Shaping a nanobody against a HicB-like protein

The target is a HicB-like protein from Pasteurellaceae, possibly one domain of a larger chain, and the binder is a 120-residue nanobody.

Target sequence: MATKQQPNIIYIDHYPAIVSYVPELKMFRGKFLNTTGYCDFIADSVVGLYQEGKISLDEYLADCRENGIVAFEQEKQKTFTLRYDETLSELVTQQAKARGISINHLIIEAIEQHLAQRL

Starting nanobody: EVQLVESGGGLVQPGGSLRLSCAASGFTRPPFRRAWFRQAPGKEREFVAESILFREPSYGASVVGRFTMSRDDSKNTVYLQMNSLRAEDTAVYYCAASRHSFRPSKYYYWGQGTLVTVSS

Predicted starting complex, target first:
């Protein structure tokens, strides 16, 4: 039975961190997402990842507070031009209007739903 | 207990080369940051180089292009290859380490230093 490739994200105090295995160290690396500085941790077990991640996060946040540094990047948005035909444009516009949201919001929601289904 | 031990210092002529080593012990896992600093007599401590796990090394402006830092995590040791040495490179070289990937100086552990003298 084939196993699907899935992102390895854990949450520590509601902050997401991506986890990967590091073969040369025989350990796991965690990296908190969207930080302005580096906030990484390393452990040899899943329990250790949560423990080390909590320590790293708390000390990172404390250091940011002490030095007046914003701990996470703000409003980091990506922009690209999406092209689609008139028929799809009408459907997208109609659905966004019916739900009281922007076209941009609808597209983001659809992307997020698609990615969540591939867990 | 955490210990950092530098070695490889000595007397070298201008234009020469030296390789410094810093062995770390007492860490339960590889420290994220390994760094070299130096201090010449009567001067402030100066950043030389750093290596952060999973990141590219960085160098101080005065040494970039001449010094190269490397790691051997199996020996818990870092190296500083110093080429094209100048009299201005004369200093005590200290290695430092931190458990954390972020850069708060309060978390650094320091070695005792090794003297490098560049002189004719």
């Amino acid at each position: 039975m084939a196993t699907k490739q899935q992102p390895n994200i854990i949450y520590i105090d509601h902050y997401p961190a991506i986890v990967s295995y590091v073969p040369e160290l025989k350990m796991f690396r965690g990296k908190f997402l969207n930080t302005t500085g580096y906030c990484d941790f390393i452990a040899d077990s899943v329990v250790g990842l949560y423990q080390e991640g909590k320590i790293s996060l708390d000390e990172y946040l404390a250091d940011c507070r002490e030095n007046g540094i914003v701990a996470f990047e703000q409003e980091k948005q990506k922009t690209f031009t999406l092209r689609y035909d008139e028929t799809l444009s009408e459907l997208v516009t109609q659905q966004a209007k019916a739900r009281g949201i922007s076209i941009n919001h609808l597209i983001i929601e659809a992307i997020e739903q698609h990615l969540a289904q591939r867990l | 207990e955490v210990q950092l031990v530098e070695s490889g210092g000595g007397l070298v002529q201008p234009g020469g080369s030296l390789r410094l080593s810093c062995a770390a012990s007492g860490f339960t896992r590889p420290p994220f940051r390994r760094a070299w600093f130096r201090q010449a007599p009567g001067k402030e401590r100066e950043f030389v180089a750093e290596s952060i796990l999973f990141r590219e090394p960085s160098y101080g402006a005065s040494v970039v292009g001449r010094f190269t830092m490397s790691r051997d995590d199996s020996k818990n040791t870092v190296y500083l290859q110093m080429n094209s040495l100048r009299a201005e490179d004369t200093a005590v070289y200290y290695c430092a380490a931190s458990r954390h990937s972020f850069r708060p100086s309060k978390y650094y552990y320091w070695g005792q230093g090794t003297l490098v003298t560049v002189s004719s």

The site spans strands and helices. The target's strands supply V22, M27, R29, K31 and the stretch from C39 to A43, with loop residues Y38 and D44 at either end. A helical face alongside presents E52, S56, E59, Y60 and D63. Residues are numbered sequentially along each chain, without an antibody numbering scheme.

Every structure and outcome here is a model's prediction, untested by experiment. Each step makes one or more replacements in the best design so far and is judged against it.

1. Is R55K+S101V+Y107L an upgrade? No, it is predicted to be a large downgrade. In the starting binder, R55 in CDR2 forms a salt bridge with the target's D40, and S101 in CDR3 hydrogen-bonds to the backbone of the target's Y38 and D40. Binder Y107 has no consistent contact. Valine lacks serine's hydroxyl, which may matter, but the variant has no reliable placement on the target and the replacements cannot be judged separately.

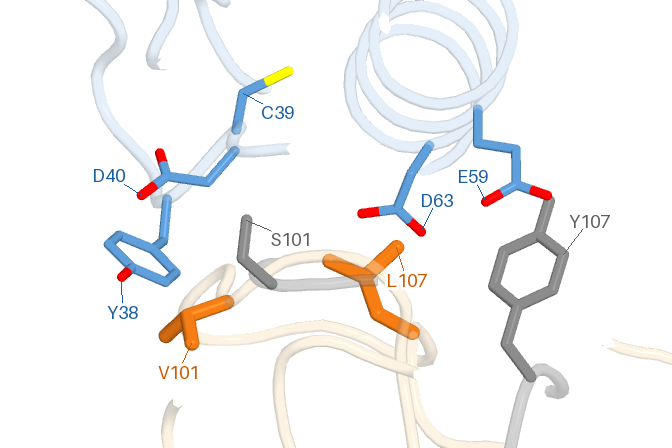
S101V and Y107L with target Y38, C39, D40, E59 and D63, showing old side chains in gray, new ones in orange and target residues in blue. Only one of the repeated predictions is pictured each time, with dashes for its possible hydrogen bonds; only those that persist from model to model count as bonds in the text.

2. Does the R55Y variant enhance binding to the target? Yes, predicted binding improves. The binder's arginine pairs with target D40, but also brings its positive charge close to the target's R29 and K31. Tyrosine hydrogen-bonds to both R29 and D40 and rests against Y38 and D40. A neutral group that can donate and accept hydrogen bonds probably suits this patch of mixed charge. Although framework D73 loses touch with target L25, R55Y is carried forward.

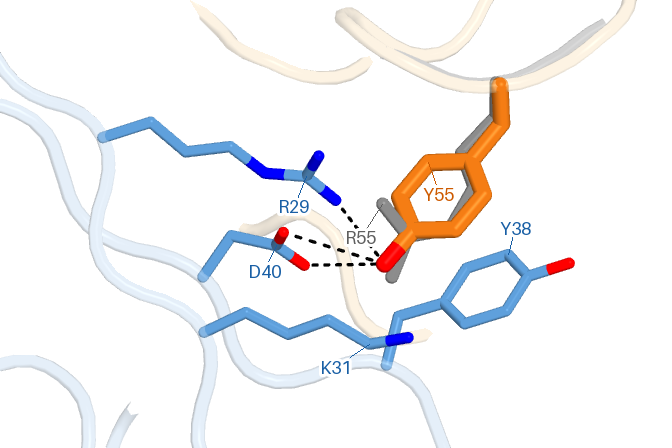
R55Y beside target R29, K31, Y38 and D40.

3. Would you keep the binder's R29F or drop it? Keep it; modelled binding improves. This CDR1 arginine lies against the target's M27 and I42, hydrogen-bonds to the I42 backbone and forms a salt bridge with E52. Phenylalanine gives up the polar bonds, stays against all of those residues and extends to A43 and D44. The binder's P30 also settles against M27. Covering this largely nonpolar patch seems to be worth more than the charge pair.

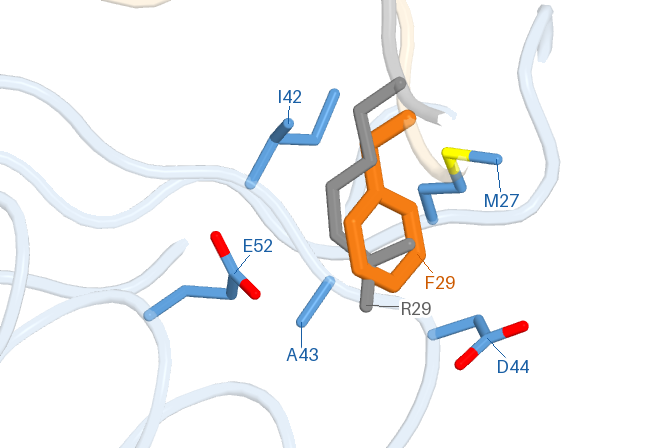
The binder's R29F among target M27, I42, A43, D44 and E52.

4. Is Y55R+S101P+F102Y an upgrade? No, the model makes it a major downgrade. Arginine at binder position 55 regains the D40 salt bridge, along with its like-charge encounter with target R29. Proline at 101 touches target Y38 and D40 but loses serine's hydrogen bonds to D40. In CDR3, Y102 keeps phenylalanine's helix contacts but not its backbone bond to target Y38. Any of these could contribute.

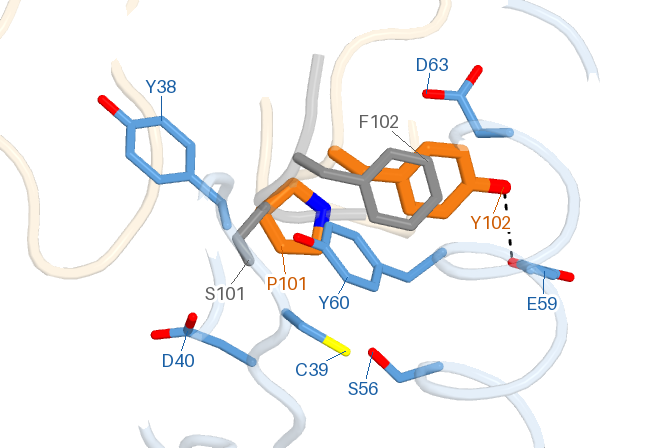
F102Y and S101P with target Y38, C39, D40, S56, E59, Y60 and D63.

5. Does S105I enhance binding? No, it is expected to reduce it. The serine in CDR3 only grazes the target's D63, and isoleucine does the same. The contacts do not explain the loss, though a greasy side chain has little to offer at this polar edge.

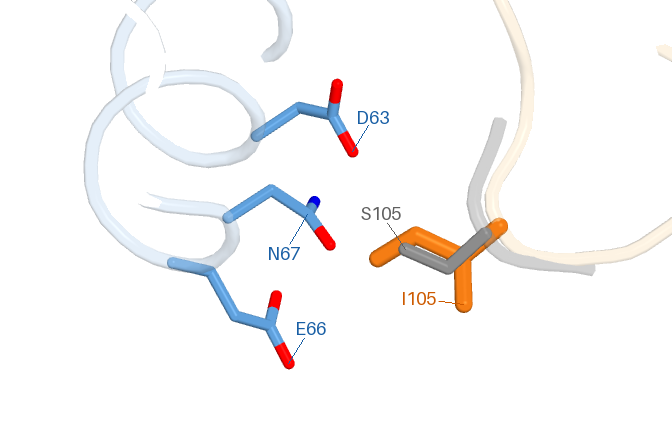
S105I near target D63, E66 and N67.

6. Would you keep L53F or drop it? Drop it; predicted binding suffers. Leucine in CDR2 just brushes the target's L25 and I42. Phenylalanine makes fuller contact with both, and the binder's D73 returns to L25. That looks attractive, so the contacts leave the result unexplained. Touching more of the target is no guarantee of a better design.

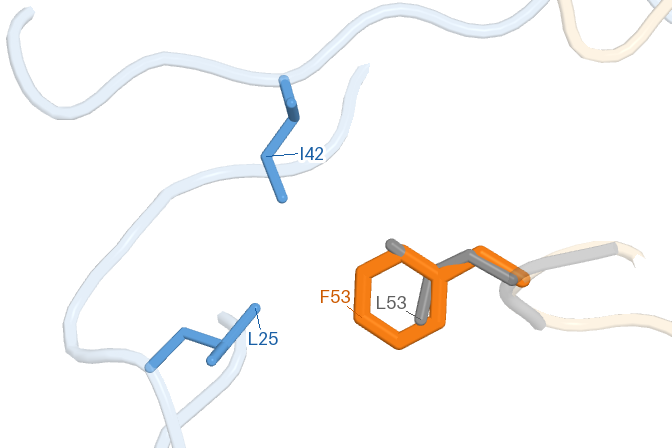
L53F next to target L25 and I42.

7. Is Y55F an upgrade? No, it is a steep downgrade in the prediction. Removing just the hydroxyl erases the hydrogen bonds to the target's R29 and D40, leaving the ring against Y38. The binder shifts on the target, and a new salt bridge from its R99 to target E52 does not compensate. The hydroxyl appears central to tyrosine's value here.

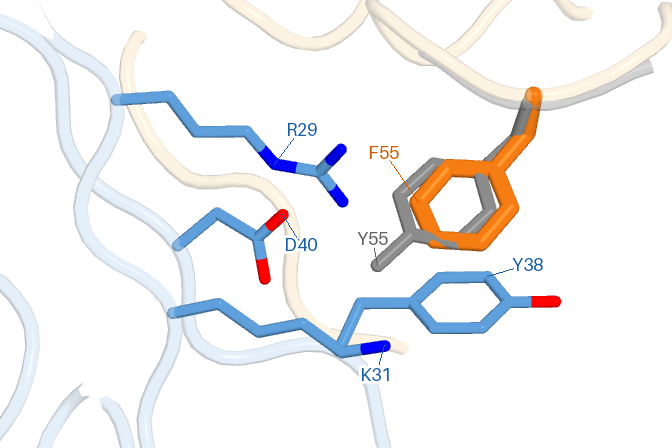
Y55F with target R29, K31, Y38 and D40.

8. Does the H100Y variant enhance binding? No, computed binding is essentially unaltered. Histidine in CDR3 hydrogen-bonds to the target's E59, whereas tyrosine lies against E59 and S56 without that bond. Elsewhere, binder F54 meets target I42 and binder R99 pairs with target E52. Gains and losses may simply cancel, and the best design so far retains H100.

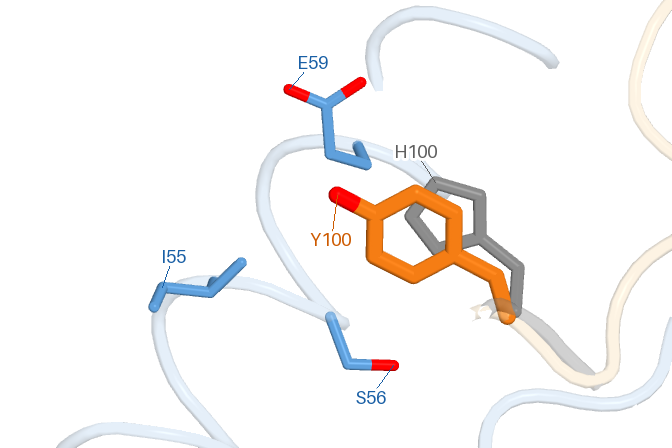
H100Y beside target I55, S56 and E59.

9. Would you keep F32L+Y55G+S101I or drop it? Drop it; binding is predicted to suffer badly. The binder's F32, in CDR1, normally covers the target's D40, F41 and I42, while Y55 and S101 hydrogen-bond to D40. These replacements shrink the first side chain, remove the second and make the third nonpolar. No dependable binding arrangement emerges, plausibly because so much changes around one strand, but the blame cannot be divided.

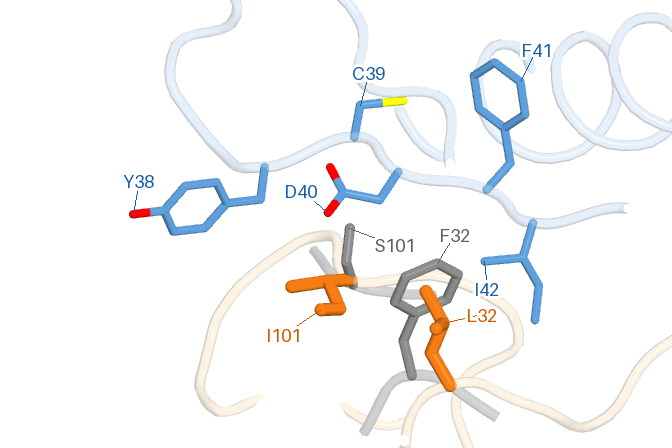
S101I and F32L along target Y38, C39, D40, F41 and I42.

10. Is F54Y+Y55F+F102W an upgrade? No, the computed result is a severe downgrade, and the model cannot settle on where the binder sits. Beforehand, binder F54 leans on the target's V22 and R29, and F102 on E59, Y60 and D63. Both get larger rings. Since Y55F is very costly alone, this step says little about the other replacements.

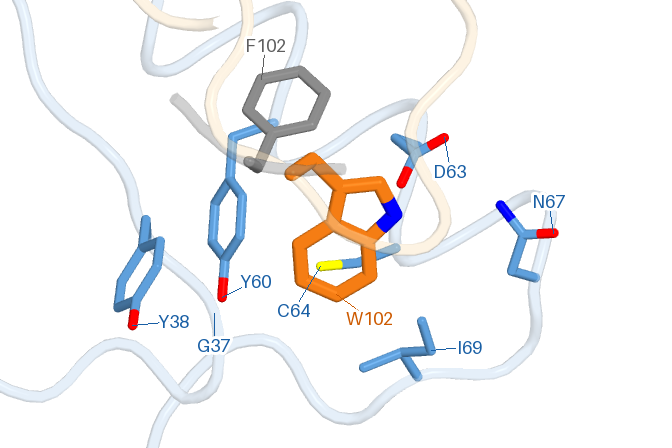
F102W, with the variant overlaid on the earlier design's pose, near target G37, Y38, Y60, D63, C64, N67 and I69.

11. Does Y55W enhance binding? No, it sharply reduces modelled binding. Tryptophan still touches the target's Y38 and D40, hydrogen-bonds to D40 and even reaches K31. What disappears is the hydrogen bond to target R29. The ring NH can donate a bond but cannot accept one as tyrosine's hydroxyl does. Together with the phenylalanine result, this suggests that the position needs to engage both R29 and D40.

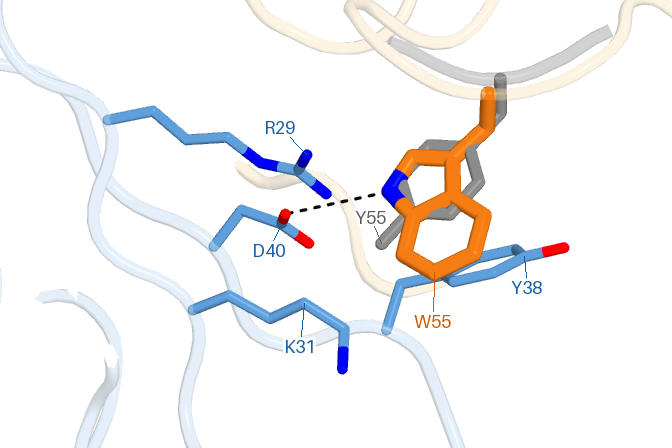
Y55W against target R29, K31, Y38 and D40.

12. Would you keep S101R or drop it? Drop it; expected binding falls a long way. The binder's serine sits snugly against target D40, hydrogen-bonding to both its backbone and its side chain. Arginine retains the backbone bond but stretches away to touch S56 and form a salt bridge with E52. A close fit at D40 apparently counts for more than a distant charge pair.

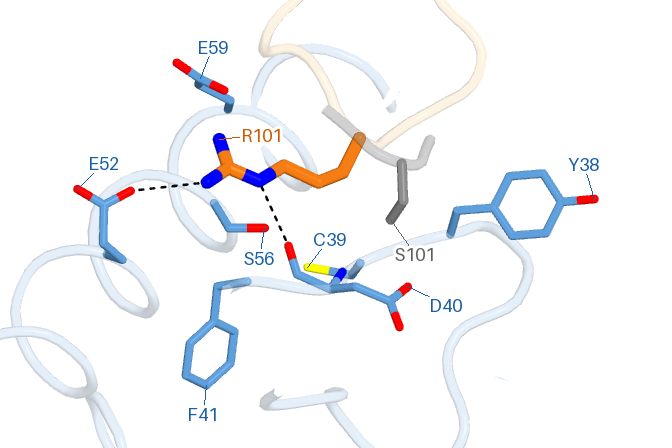
S101R with target Y38, C39, D40, F41, E52, S56 and E59.

13. Is P30D an upgrade? No, it is a predicted downgrade. Proline in CDR1 rests against the target's M27, while aspartate finds no lasting partner. The binder's F54 and D73 pick up contact with target L25, without making up the difference. Proline probably helps by offering methionine a nonpolar surface, and it may also steady the loop.

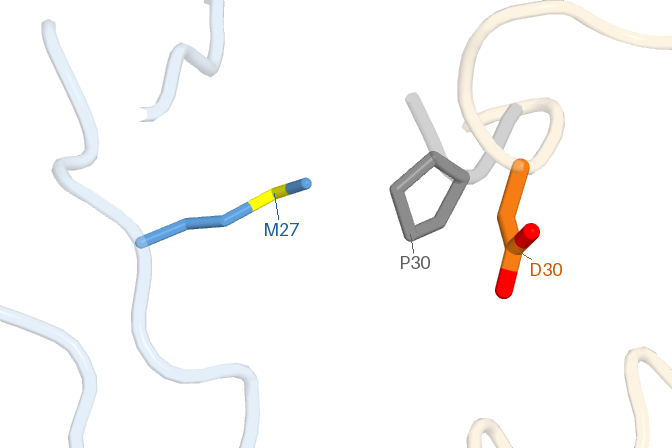
P30D next to target M27.

14. Does the F54L variant enhance binding? No, the model expects weaker binding. Leucine in CDR2 touches the same target residues as phenylalanine, V22 and R29, and the binder's L53 and D73 gain contact with target L25. The contacts alone do not account for the decline. One possibility is that a flat aromatic ring lies better against arginine than a branched side chain does.

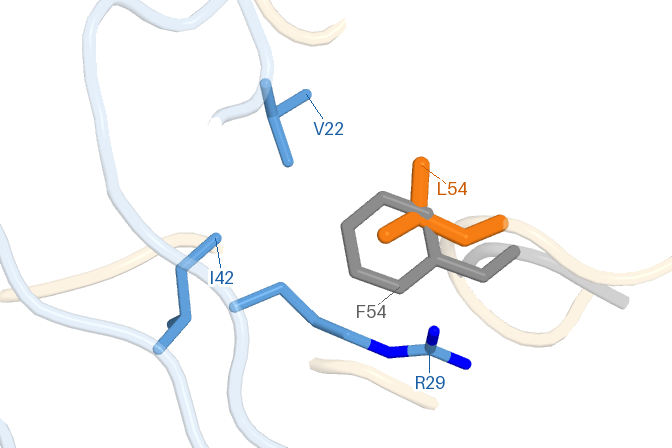
F54L near target V22, R29 and I42.

15. Would you keep F102Y or drop it? Drop it; computed binding suffers. Either ring lies against the target's E59, Y60 and D63, but the tyrosine variant loses the backbone-to-backbone hydrogen bond with target Y38. The added hydroxyl gains no bond of its own, so it may be extra bulk that this spot accommodates poorly.

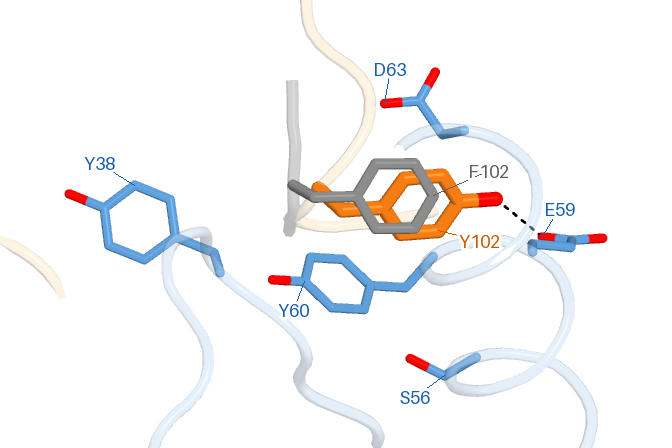
F102Y among target Y38, S56, E59, Y60 and D63.

16. Is H100R+F102H+P104S an upgrade? Yes, an upgrade according to the model. Binder R100 turns a hydrogen bond with target E59 into a salt bridge and also touches S56. H102 preserves the helix contacts and the backbone bond to target Y38, and adds a hydrogen bond to D63. S104 skims the target's D63, N67 and I69, where proline had no regular contact. Positive charge and hydrogen-bond donors plausibly suit this acidic helix, though no single replacement can take the credit. All three are carried forward.

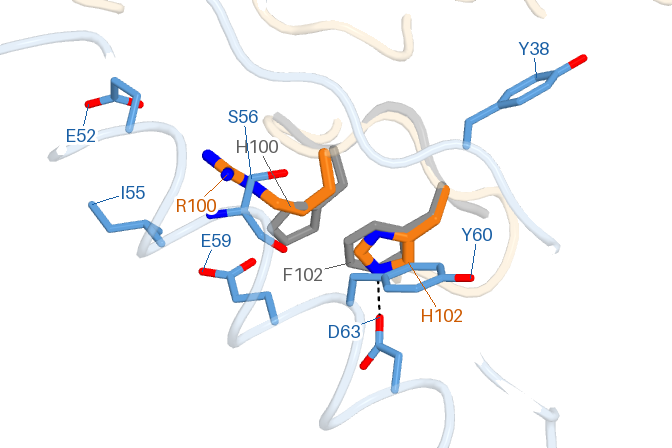
F102H and H100R with target Y38, E52, I55, S56, E59, Y60 and D63.

17. Does L53N enhance binding? No, it lowers predicted binding. Leucine's light contact with the target's L25 and I42 shrinks to a brush with L25 alone. Binder P30 gains contact with L25, while R100 slips off target S56. Asparagine may be too polar for these neighbors. Since phenylalanine also fares worse, leucine's size and shape probably matter as well.

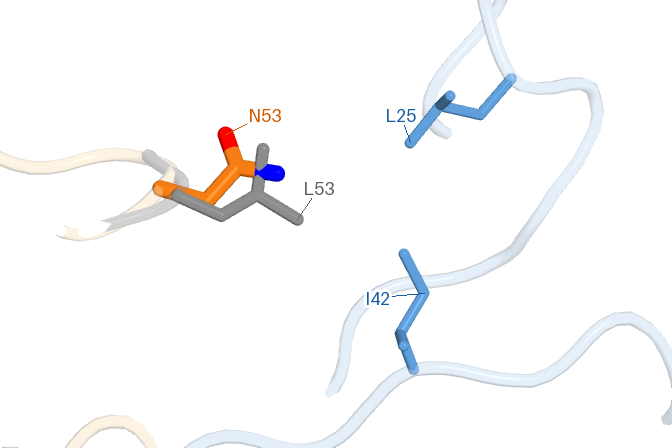
L53N beside target L25 and I42.

18. Would you keep S101M+H102K+S104W or drop it? Drop it; modelled binding suffers heavily. Binder M101 spreads over the target's Y38, C39 and D40 but loses serine's hydrogen bonds. K102 touches only D63, giving up histidine's bonds and its hold on E59 and Y60. W104 leans on target D63 and N67, and R100 leaves S56. Trading hydrogen bonds for bulk is a likely cause, though the individual effects are unresolved.

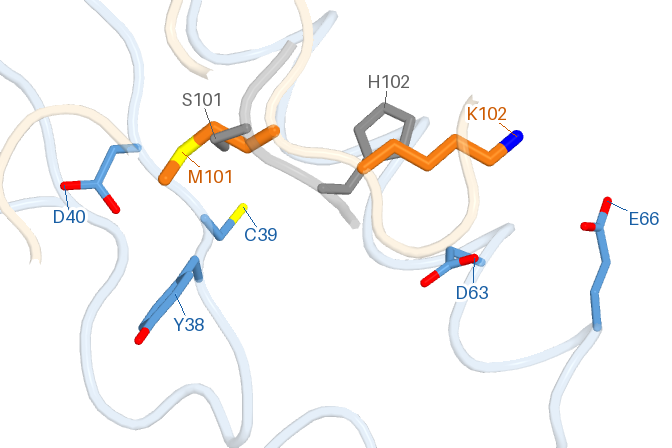
H102K and S101M, with the old binder overlaid on the new pose, near target Y38, C39, D40, D63 and E66.

19. Is H102Y an upgrade? No, the prediction is a downgrade. Tyrosine keeps the contacts with the target's E59, Y60 and D63 and, this time, the backbone bond to Y38. It loses histidine's hydrogen bond to D63, although binder S104 now makes one. Tyrosine trails both phenylalanine and histidine here, with or without the backbone bond, which hints that the site prefers a more compact ring.

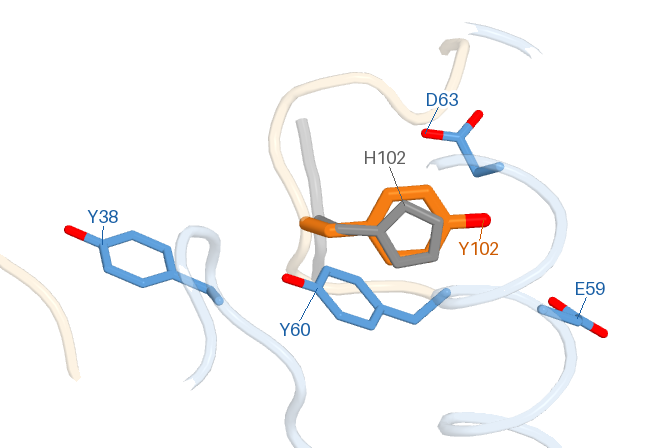
H102Y with target Y38, E59, Y60 and D63.

The best design overall comes from step 16 and carries R29F+R55Y+H100R+F102H+P104S. It is predicted to bind far better than the starting nanobody, and its modelled interface is confident.

Final nanobody: EVQLVESGGGLVQPGGSLRLSCAASGFTFPPFRRAWFRQAPGKEREFVAESILFYEPSYGASVVGRFTMSRDDSKNTVYLQMNSLRAEDTAVYYCAASRRSHRSSKYYYWGQGTLVTVSS

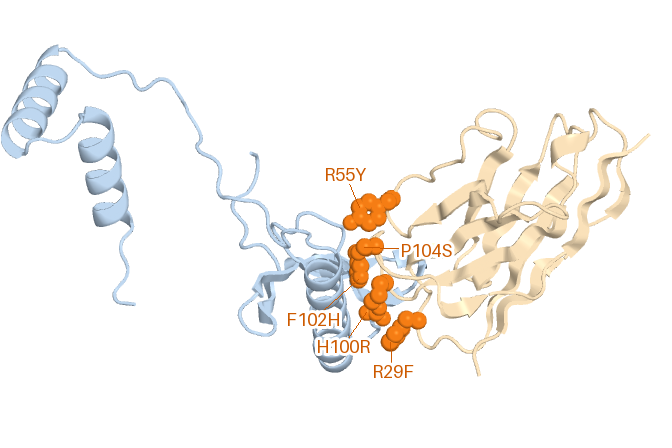
The whole final complex, with the target in pale blue, the binder in pale orange and side chains that differ from the start as orange spheres.

So what does this target want? The predictions favor a binder that holds target D40 with precisely placed hydroxyls. Tyrosine at binder position 55 links D40 to target R29, and arginine, phenylalanine and tryptophan all do worse. A small serine at 101 bonds to D40's backbone and side chain. Every variant that replaces it fares much worse, although only arginine is tried alone.

Around that center, the predictions favor nonpolar cover. The binder's F29 and P30 lie over target M27, with F29 also reaching I42. Binder F32 follows the strand from D40 to I42, I52 meets Y38, and F54 sits against the target's V22 and R29. Leucine is the best residue tried at 53, despite its light contact. Along the acidic helix, the preferred combination is binder R100 facing E59 and a compact H102 bonding to D63 and the Y38 backbone, with S104 at the edge.

The predictions argue against positive charge near the target's R29 and K31, aspartate at binder position 30, tyrosine at 102 and isoleucine at 105. Above all, they discourage giving up the hydrogen bonds around D40 for a larger side chain or a salt bridge elsewhere.